Client: My target is an SRPBCC family protein from Mycoplasmatota: MNYQVELLIDAPFEKVATLYVDLNLMPIWEIGLKSIEHTEKHLFETNSKGIFHFEFGEHKMPMKVSVEKNDLPYQIIQIFEVPGAWNRCDNHFLDRGEQTLWQMDVTFKFENDMNLPLERFVEKTKASMTVFKTFAEKDQ

The starting binder is a nanobody: QVQLQESGGGLVQAGGSLRLSCAASGNTKHLTSYGWYRQAPGKEREFVAAITRKGRTFYADSVKGRFTISRDNAKNTVYLQMNSLKPEDTAVYYCASFPGGYWGQGTQVTVSS

Predicted structure:
Amino acid sequence: MNYQVELLIDAPFEKVATLYVDLNLMPIWEIGLKSIEHTEKHLFETNSKGIFHFEFGEHKMPMKVSVEKNDLPYQIIQIFEVPGAWNRCDNHFLDRGEQTLWQMDVTFKFENDMNLPLERFVEKTKASMTVFKTFAEKDQ
Amino acid sequence: QVQLQESGGGLVQAGGSLRLSCAASGNTKHLTSYGWYRQAPGKEREFVAAITRKGRTFYADSVKGRFTISRDNAKNTVYLQMNSLKPEDTAVYYCASFPGGYWGQGTQVTVSS
């Protein structure tokens, strides 16, 4: 499953990229994120790895996270893994002066193909990106 | 390069208080946030509190109303005031700053019943 999503953020691209990888502030826009486990002092460097621990009600979901490529403030490629699903997010932050065009190229691979509706994944991705957009447009 | 040094940990009885400090040195002018994390033996490192450049604060549910994060920009120092301490608060407490992902070595807090 592959798709692209983009949205415009009313903030400069260096600010956007800085906020995207700020672990202290990540729980504000990554809904359900409770803790982050990592083995390196410089999480988000190329080839870095960690575990994001999400909780949704009583449901606990550990998610393996790795960085395929860090070329910030321009690009970061992340891999997310849970049992039965692999997800690659290729993020570009394009300079538009006082704004940023955030483009995400999304790839999903599922262990079991169950005719999952593409449109629901696109909708969820846009909703998650909109939460970050709202956060990044505020004065921190 | 940013270096972080925690201090103020120790042994305290339940119901007591401690104040942790995190002194930042090096190139700190680009930092957007500081945070406190803790790790108990056999558990994952968990978020405790964060503070932005503008002084906005955020807390884990388990510490709201008991812990207060603050900062002194003139001293490049971040504080964690811990009140009404419980045995469950026993952990190594770490300071972190962003961007760059800089961490201190940690300070031990032990709360006895």

How does it sit on the target?

Consultant: Every structure and outcome here is an in silico prediction, and none is measured. I number sequentially along each chain, without an antibody scheme.

In CDR1, Thr32 and Ser33 hydrogen-bond to target Asp22, while Ser33 and framework Tyr37 bond to target Asn24. CDR2 reaches target Leu25, Ile28 and the C-terminus. Phe98 in CDR3 lies against target residues 22 to 24, and framework Trp103 meets target His38 and Lys41. This design is our first baseline.

Client: What about Gly100→Gln + Gly101→Arg in CDR3? Gly100 has no lasting contact, and Gly101 grazes target His42.

Consultant: That variant underperforms the baseline by a wide margin in silico, with no reliable placement on the target. The loop may miss glycine's flexibility, or arginine may be unwelcome near target Lys41.

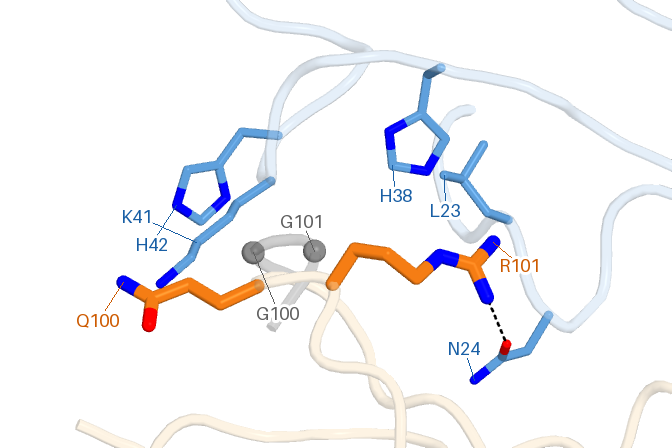
Gly100→Gln + Gly101→Arg near target Lys41 and His42, with old side chains in gray, new ones in orange and target residues in blue. Dashes in these pictures mark polar contacts in a single prediction; only those that persist from model to model count as bonds in the text.

Client: And Gly35→Gln + Ala96→Asn? Both original residues lightly touch target Asn24.

Consultant: In silico it underperforms badly, and no trustworthy pose emerges. Two larger side chains plausibly crowd the space that receives target Asn24.

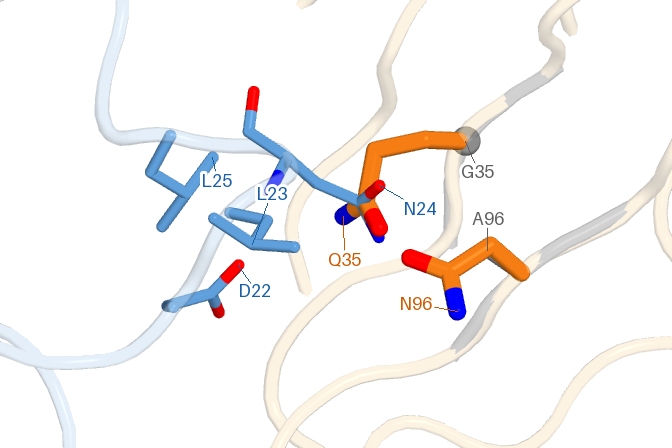
Gly35→Gln + Ala96→Asn, overlaid on the baseline pose beside target Asp22 through Leu25.

Client: Binder Ser33 bonds to target Asp22 and Asn24, and binder Ser97 brushes that asparagine. How does Ser33→Glu + Ser97→Lys fare?

Consultant: It greatly underperforms in silico, without a dependable pose. Glutamate would put a negative charge beside target Asp22, though the lysine could also contribute.

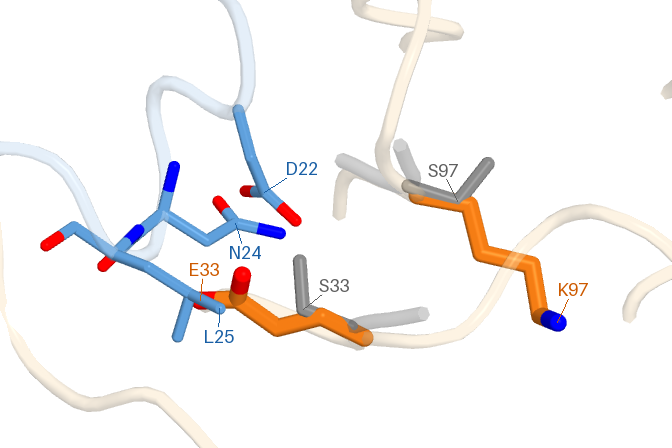
Ser33→Glu + Ser97→Lys on the baseline pose, with target Asp22, Asn24 and Leu25.

Client: What of Ser33→Tyr + Lys54→Arg? That replaces the same serine and a CDR2 lysine salt-bridged to target Asp139.

Consultant: This pair underperforms heavily in silico and cannot be placed with confidence. Arginine keeps the charge, so I suspect the bulky ring at 33, but neither mutation is tested alone.

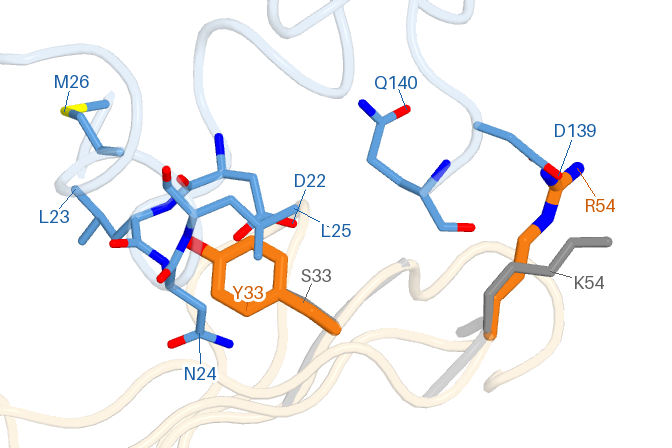
Ser33→Tyr + Lys54→Arg on the baseline pose, near target Asp22, Asn24, Asp139 and Gln140.

Client: Next is Phe58→Asn + Gly101→Ala. Phe58, in CDR2, rests on target Ile28, and Gly101 skims target His42.

Consultant: It outperforms in silico and becomes the baseline. Asn58 still meets target Ile28, and Ala101 grazes target Lys41 and His42. Binder Ser33 and Tyr37 add hydrogen bonds to target Asn24, while binder Trp103 loses its packing on target His38. The benefit may come from a small reseating of the binder, since neither new side chain adds much contact.

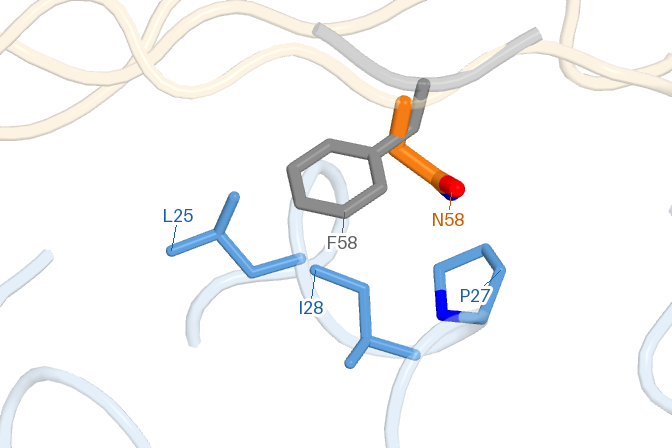
Phe58→Asn beside target Leu25, Pro27 and Ile28.

Client: From there, Ser33→Ile + Arg56→Thr? Ser33 now also bonds to target Asn24 through its backbone, and Arg56 has glancing contact with target Ile28 and the C-terminal region.

Consultant: The variant underperforms severely in silico, leaving no credible pose. Isoleucine lacks serine's hydrogen-bonding hydroxyl, a likely cost, although shortening residue 56 may matter too.

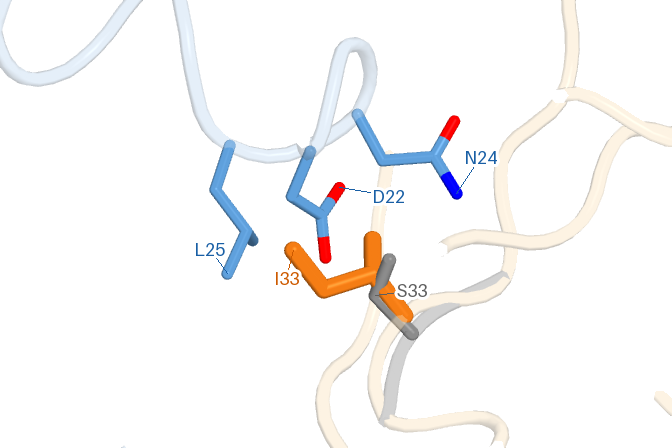
Ser33→Ile on the baseline pose, facing target Asp22, Asn24 and Leu25.

Client: How about Tyr34→Phe + Asn58→Tyr? Tyr34 only just reaches target Asn24, and Asn58 sits against target Ile28.

Consultant: In silico this outperforms the baseline, so both mutations carry forward. Phe34 remains peripheral, but Tyr58 lies against target Leu25, Ile28 and Phe135 and hydrogen-bonds to target Gln140. A ring tipped with a hydroxyl seems suited to this hydrophobic patch with its polar edge. Framework Arg45 and Phe47 also gain backbone hydrogen bonds to target Ser35 and Lys34, respectively, while some contacts around target Asn24 go.

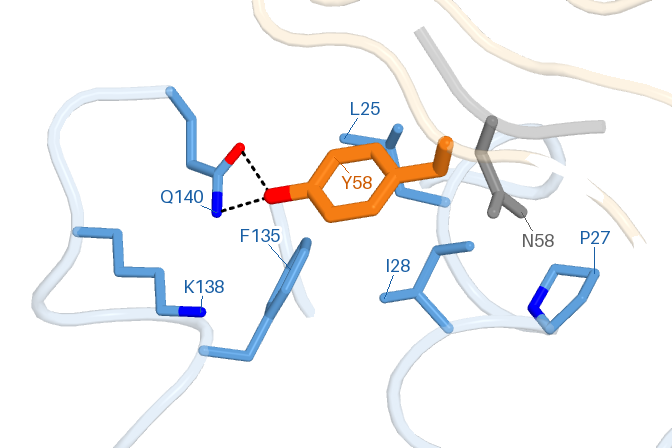
Asn58→Tyr among target Leu25, Ile28, Phe135 and Gln140.

Client: And Gly35→Ile + Tyr58→Phe? The backbone of Gly35 bonds to target Asn24, and Tyr58 has the contacts you just described.

Consultant: It underperforms sharply in silico, with no convincing placement. Phenylalanine cannot make the hydroxyl's bond, but the starting design docks with Phe58, so crowding by Ile35 seems the likelier cause.

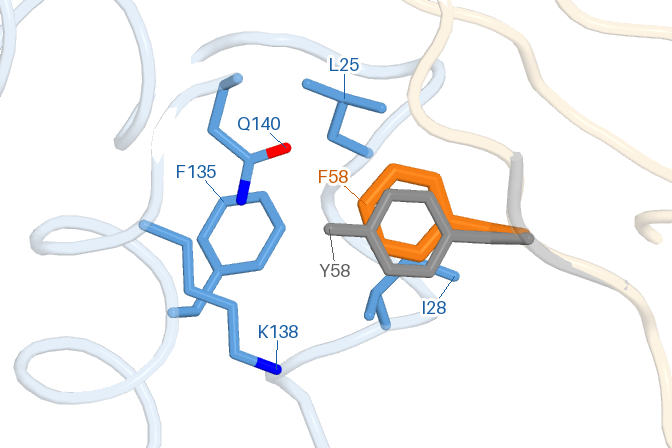
Tyr58→Phe on the baseline pose, near target Ile28, Phe135 and Gln140.

Client: What happens with Phe34→Tyr + Gly100→Gln? Phe34 grazes target Asn24, and Gly100 now brushes target Lys41 and His42.

Consultant: This variant outperforms in silico and takes over as the baseline. The restored Tyr34 hardly touches the target, and Gln100 has no stable partner. Elsewhere, binder Lys54 and Trp103 regain packing on target Asp139 and His38, and binder Glu44 no longer sits near the like-charged target Glu37. Against that, binder Tyr58 leaves target Leu25, and binder Ala96 loses a backbone bond to target Asn24. The mutated residues' own contacts don't explain the gain.

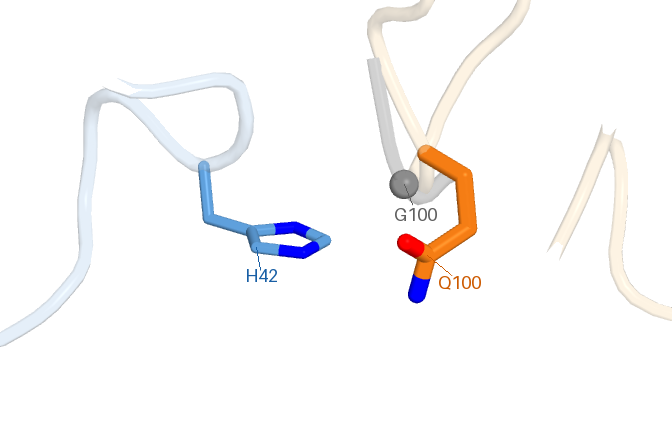
Gly100→Gln, shown with target His42.

Client: Consider Ala96→Pro + Ala101→Gly. Ala96 lightly touches target Asn24, as Ala101 does target Leu23 and Lys41.

Consultant: That underperforms in silico. Pro96 makes a backbone hydrogen bond to target Asn24, but binder Tyr37 and the Ser33 backbone lose theirs. Binder Thr32 gains contacts, yet the two glutamates are close again. Stiffening one end of CDR3 and loosening the other may shift the fit unfavorably.

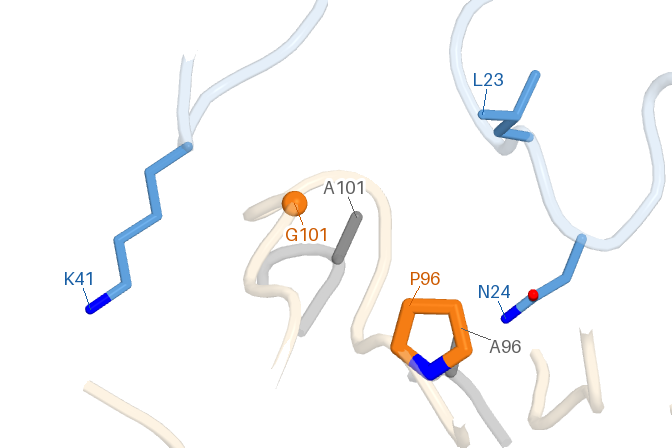
Ala96→Pro + Ala101→Gly near target Leu23, Asn24 and Lys41.

Client: Lys54→Tyr + Ala101→Arg? Lys54 lies against target Asp139 and Gln140, with Ala101 beside target Lys41.

Consultant: In silico it underperforms by a long way, and its pose is uncertain. It removes a positive charge near an acid and adds one near a lysine. Both variants with Arg101 fare very poorly, which casts suspicion on that residue without isolating it.

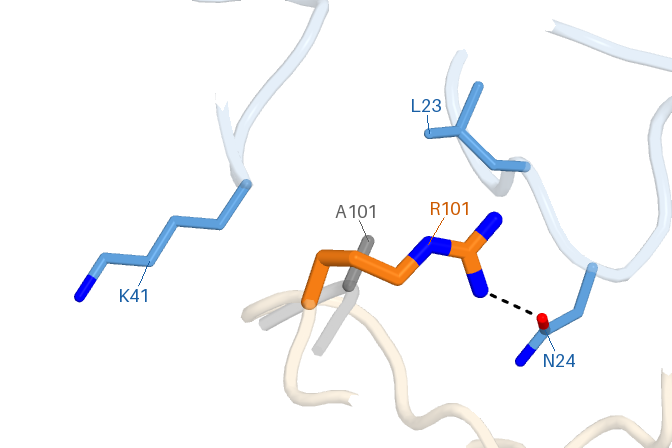
Ala101→Arg beside target Leu23, Asn24 and Lys41.

Client: What about Ser33→Pro + Lys54→Tyr? The serine bonds to target Asp22 and Asn24, and the lysine meets the target's C-terminus.

Consultant: The combination underperforms drastically in silico, with no reliable pose to inspect. Proline has neither a hydroxyl nor a backbone NH, so it probably disrupts serine's bonding. The share due to Tyr54 is unknown.

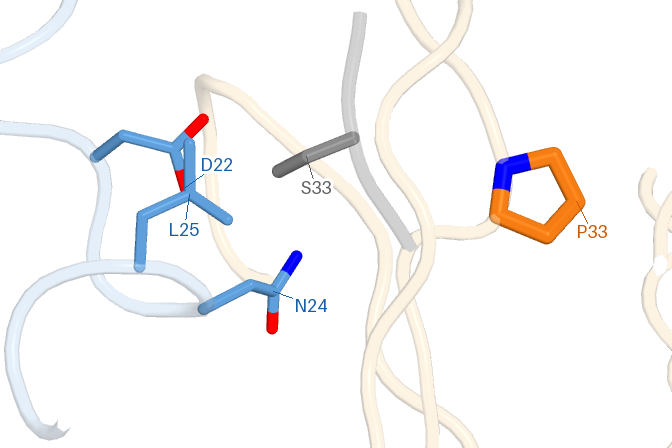
Ser33→Pro on the baseline pose, with target Asp22, Asn24 and Leu25.

Client: And Ser33→Pro + Ala101→Thr, keeping Lys54 but changing the alanine near target Leu23 and Lys41?

Consultant: It too underperforms greatly in silico and lacks a dependable placement. Proline is the common factor and the natural suspect, though each variant carries a second mutation.

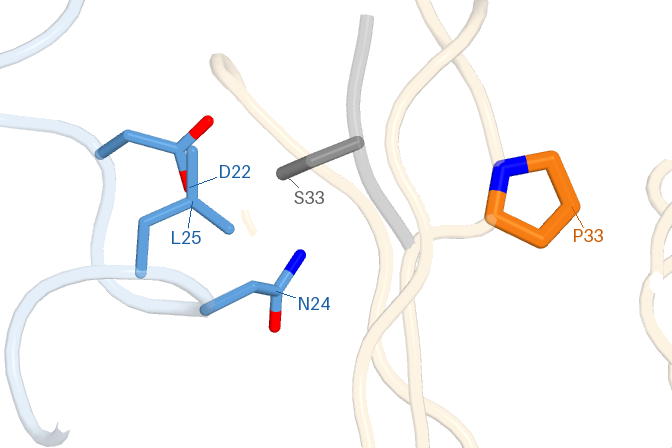
Ser33→Pro from this variant, overlaid on the baseline pose by target Asp22, Asn24 and Leu25.

Client: How does Lys54→Pro + Tyr102→Ala do? Lys54 contacts target Asp139 and Gln140, while Tyr102 skims target Lys41 and His42.

Consultant: By a large margin, it underperforms in silico. Neither new residue keeps a steady contact. Binder Tyr58 and Trp103 lose their hydrogen bonds to target Gln140 and His38, and binder Ser33 comes off target Leu25. Both flanks of the interface appear to loosen.

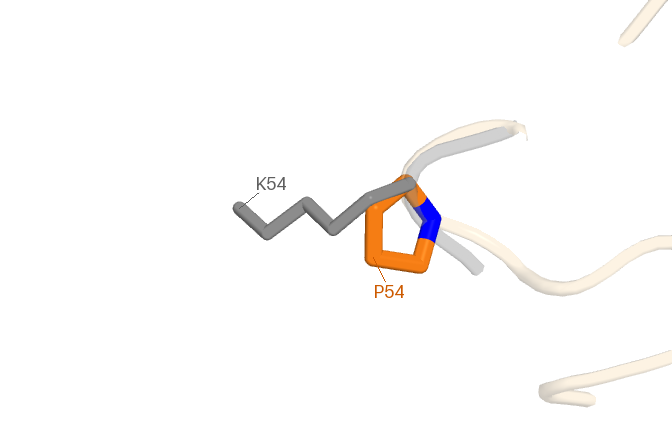
Lys54→Pro, with the baseline binder overlaid on the new pose and no target residue near enough to draw.

Client: Then Tyr34→His + Ala101→Ser? Tyr34 grazes target Asn24, and Ala101 grazes target Leu23 and Lys41.

Consultant: This one underperforms in silico. His34 and Ser101 still make only light contact, and binder Trp103 stops packing against target His38. That loss may contribute, but the contacts explain little else.

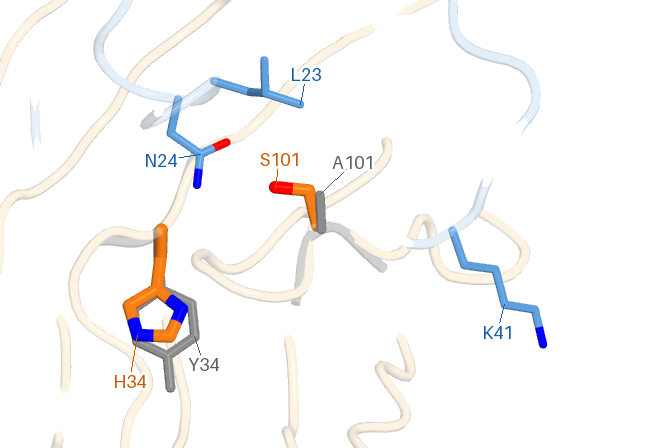
Tyr34→His + Ala101→Ser with target Leu23, Asn24 and Lys41.

Client: What about Ser33→Lys + Phe98→Leu? Besides its hydrogen bonds, Ser33 touches target Leu25, and Phe98 covers target Val21 and Asp22.

Consultant: It underperforms in silico, and the binder docks differently. Lys33 forms a salt bridge with target Asp22 and touches target Thr18, while Leu98 rests on target Thr18, Val21 and Asp22. The charge pairing apparently supports another arrangement without making up for the original one.

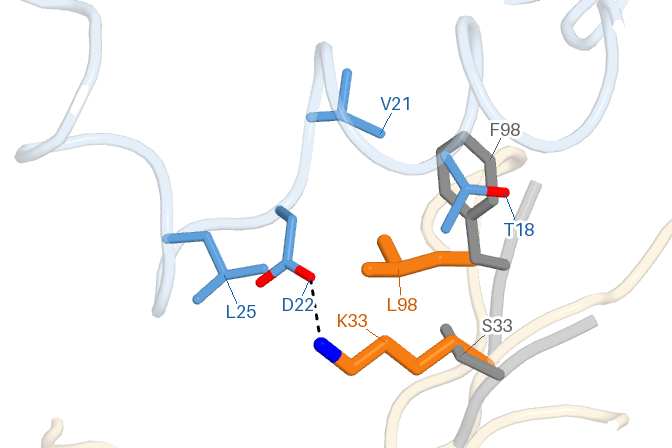
Ser33→Lys + Phe98→Leu near target Thr18, Val21 and Asp22, with the baseline binder overlaid on the new pose.

Client: And Tyr58→Ser + Phe98→Thr? Tyr58 contacts target Ile28, Phe135 and Gln140, and Phe98 lies on target Val21 and Asp22.

Consultant: In silico the variant underperforms heavily, yielding no trustworthy pose. Two small polar residues probably cannot cover the surface that the rings bury.

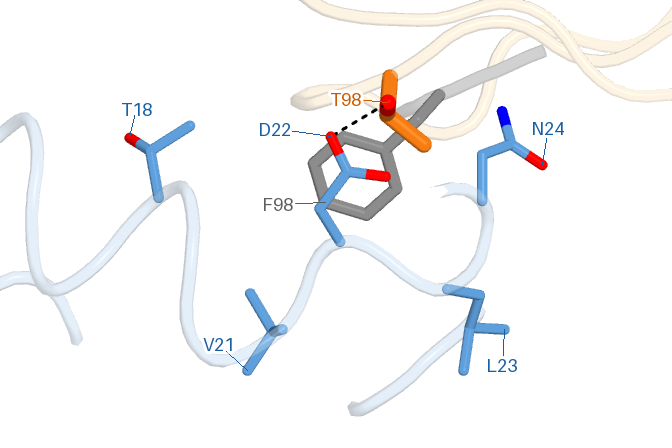
Phe98→Thr beside target Thr18, Val21 and Asp22.

Client: What of Lys54→Arg + Gln100→Arg? Lys54 sits against target Asp139 and Gln140, and Gln100 has no regular partner.

Consultant: It underperforms severely in silico, with no confident placement. The baseline's contacts don't explain why, although both variants containing Arg54 fare this way.

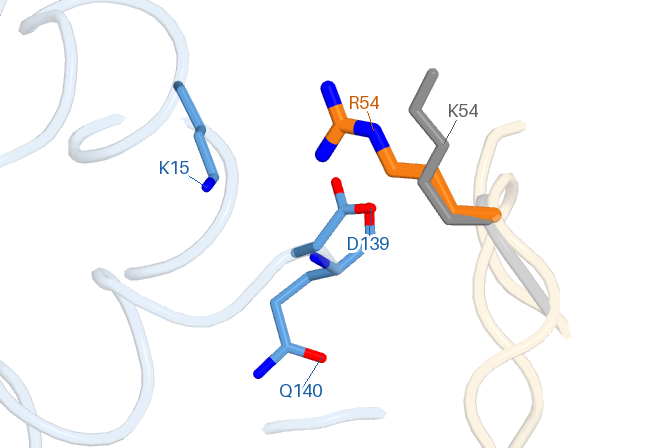
Lys54→Arg on the baseline pose, near target Lys15, Asp139 and Gln140.

Client: Which design comes out best overall?

Consultant: The one carrying Phe58→Tyr + Gly100→Gln + Gly101→Ala relative to the start, with position 34 back to tyrosine. It far outperforms the starting design in silico, and its interface is predicted with confidence.

Its sequence is: QVQLQESGGGLVQAGGSLRLSCAASGNTKHLTSYGWYRQAPGKEREFVAAITRKGRTYYADSVKGRFTISRDNAKNTVYLQMNSLKPEDTAVYYCASFPQAYWGQGTQVTVSS

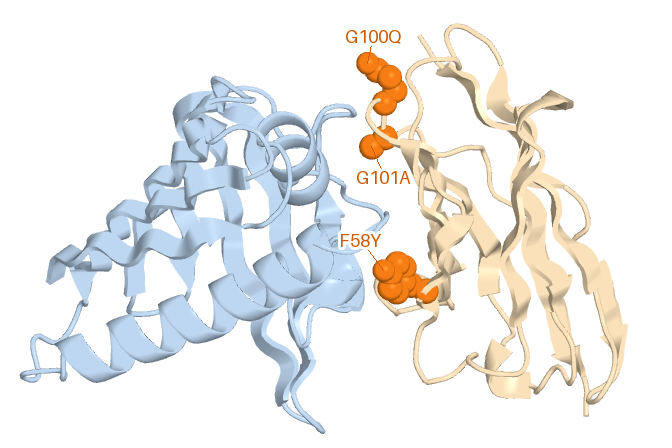
The final complex, with the target pale blue, the binder pale orange and side chains that differ from the start as orange spheres.

Client: So what does this target want from a binder?

Consultant: The predictions favor a close polar fit around target Asp22 and Asn24, supplied by the hydroxyls of binder Ser33 and Tyr37, with small residues at binder positions 35 and 96 apparently leaving room. Around that center they favor aromatic side chains: Tyr58 on target Ile28 and Phe135 with a bond to target Gln140, Phe98 on target Val21 and Asp22, Phe47 on target Pro27 and Ile28, and Trp103 on target His38. Lysine suits binder position 54, beside the target's C-terminus, and alanine suits 101. The framework adds backbone bonds to target Lys34 and Ser35.

They disfavor variants that replace Ser33 or Lys54, enlarge Gly35, put arginine at 101, or strip the rings from 58 and 98. Because the mutations all come in pairs, each single-position preference remains an inference.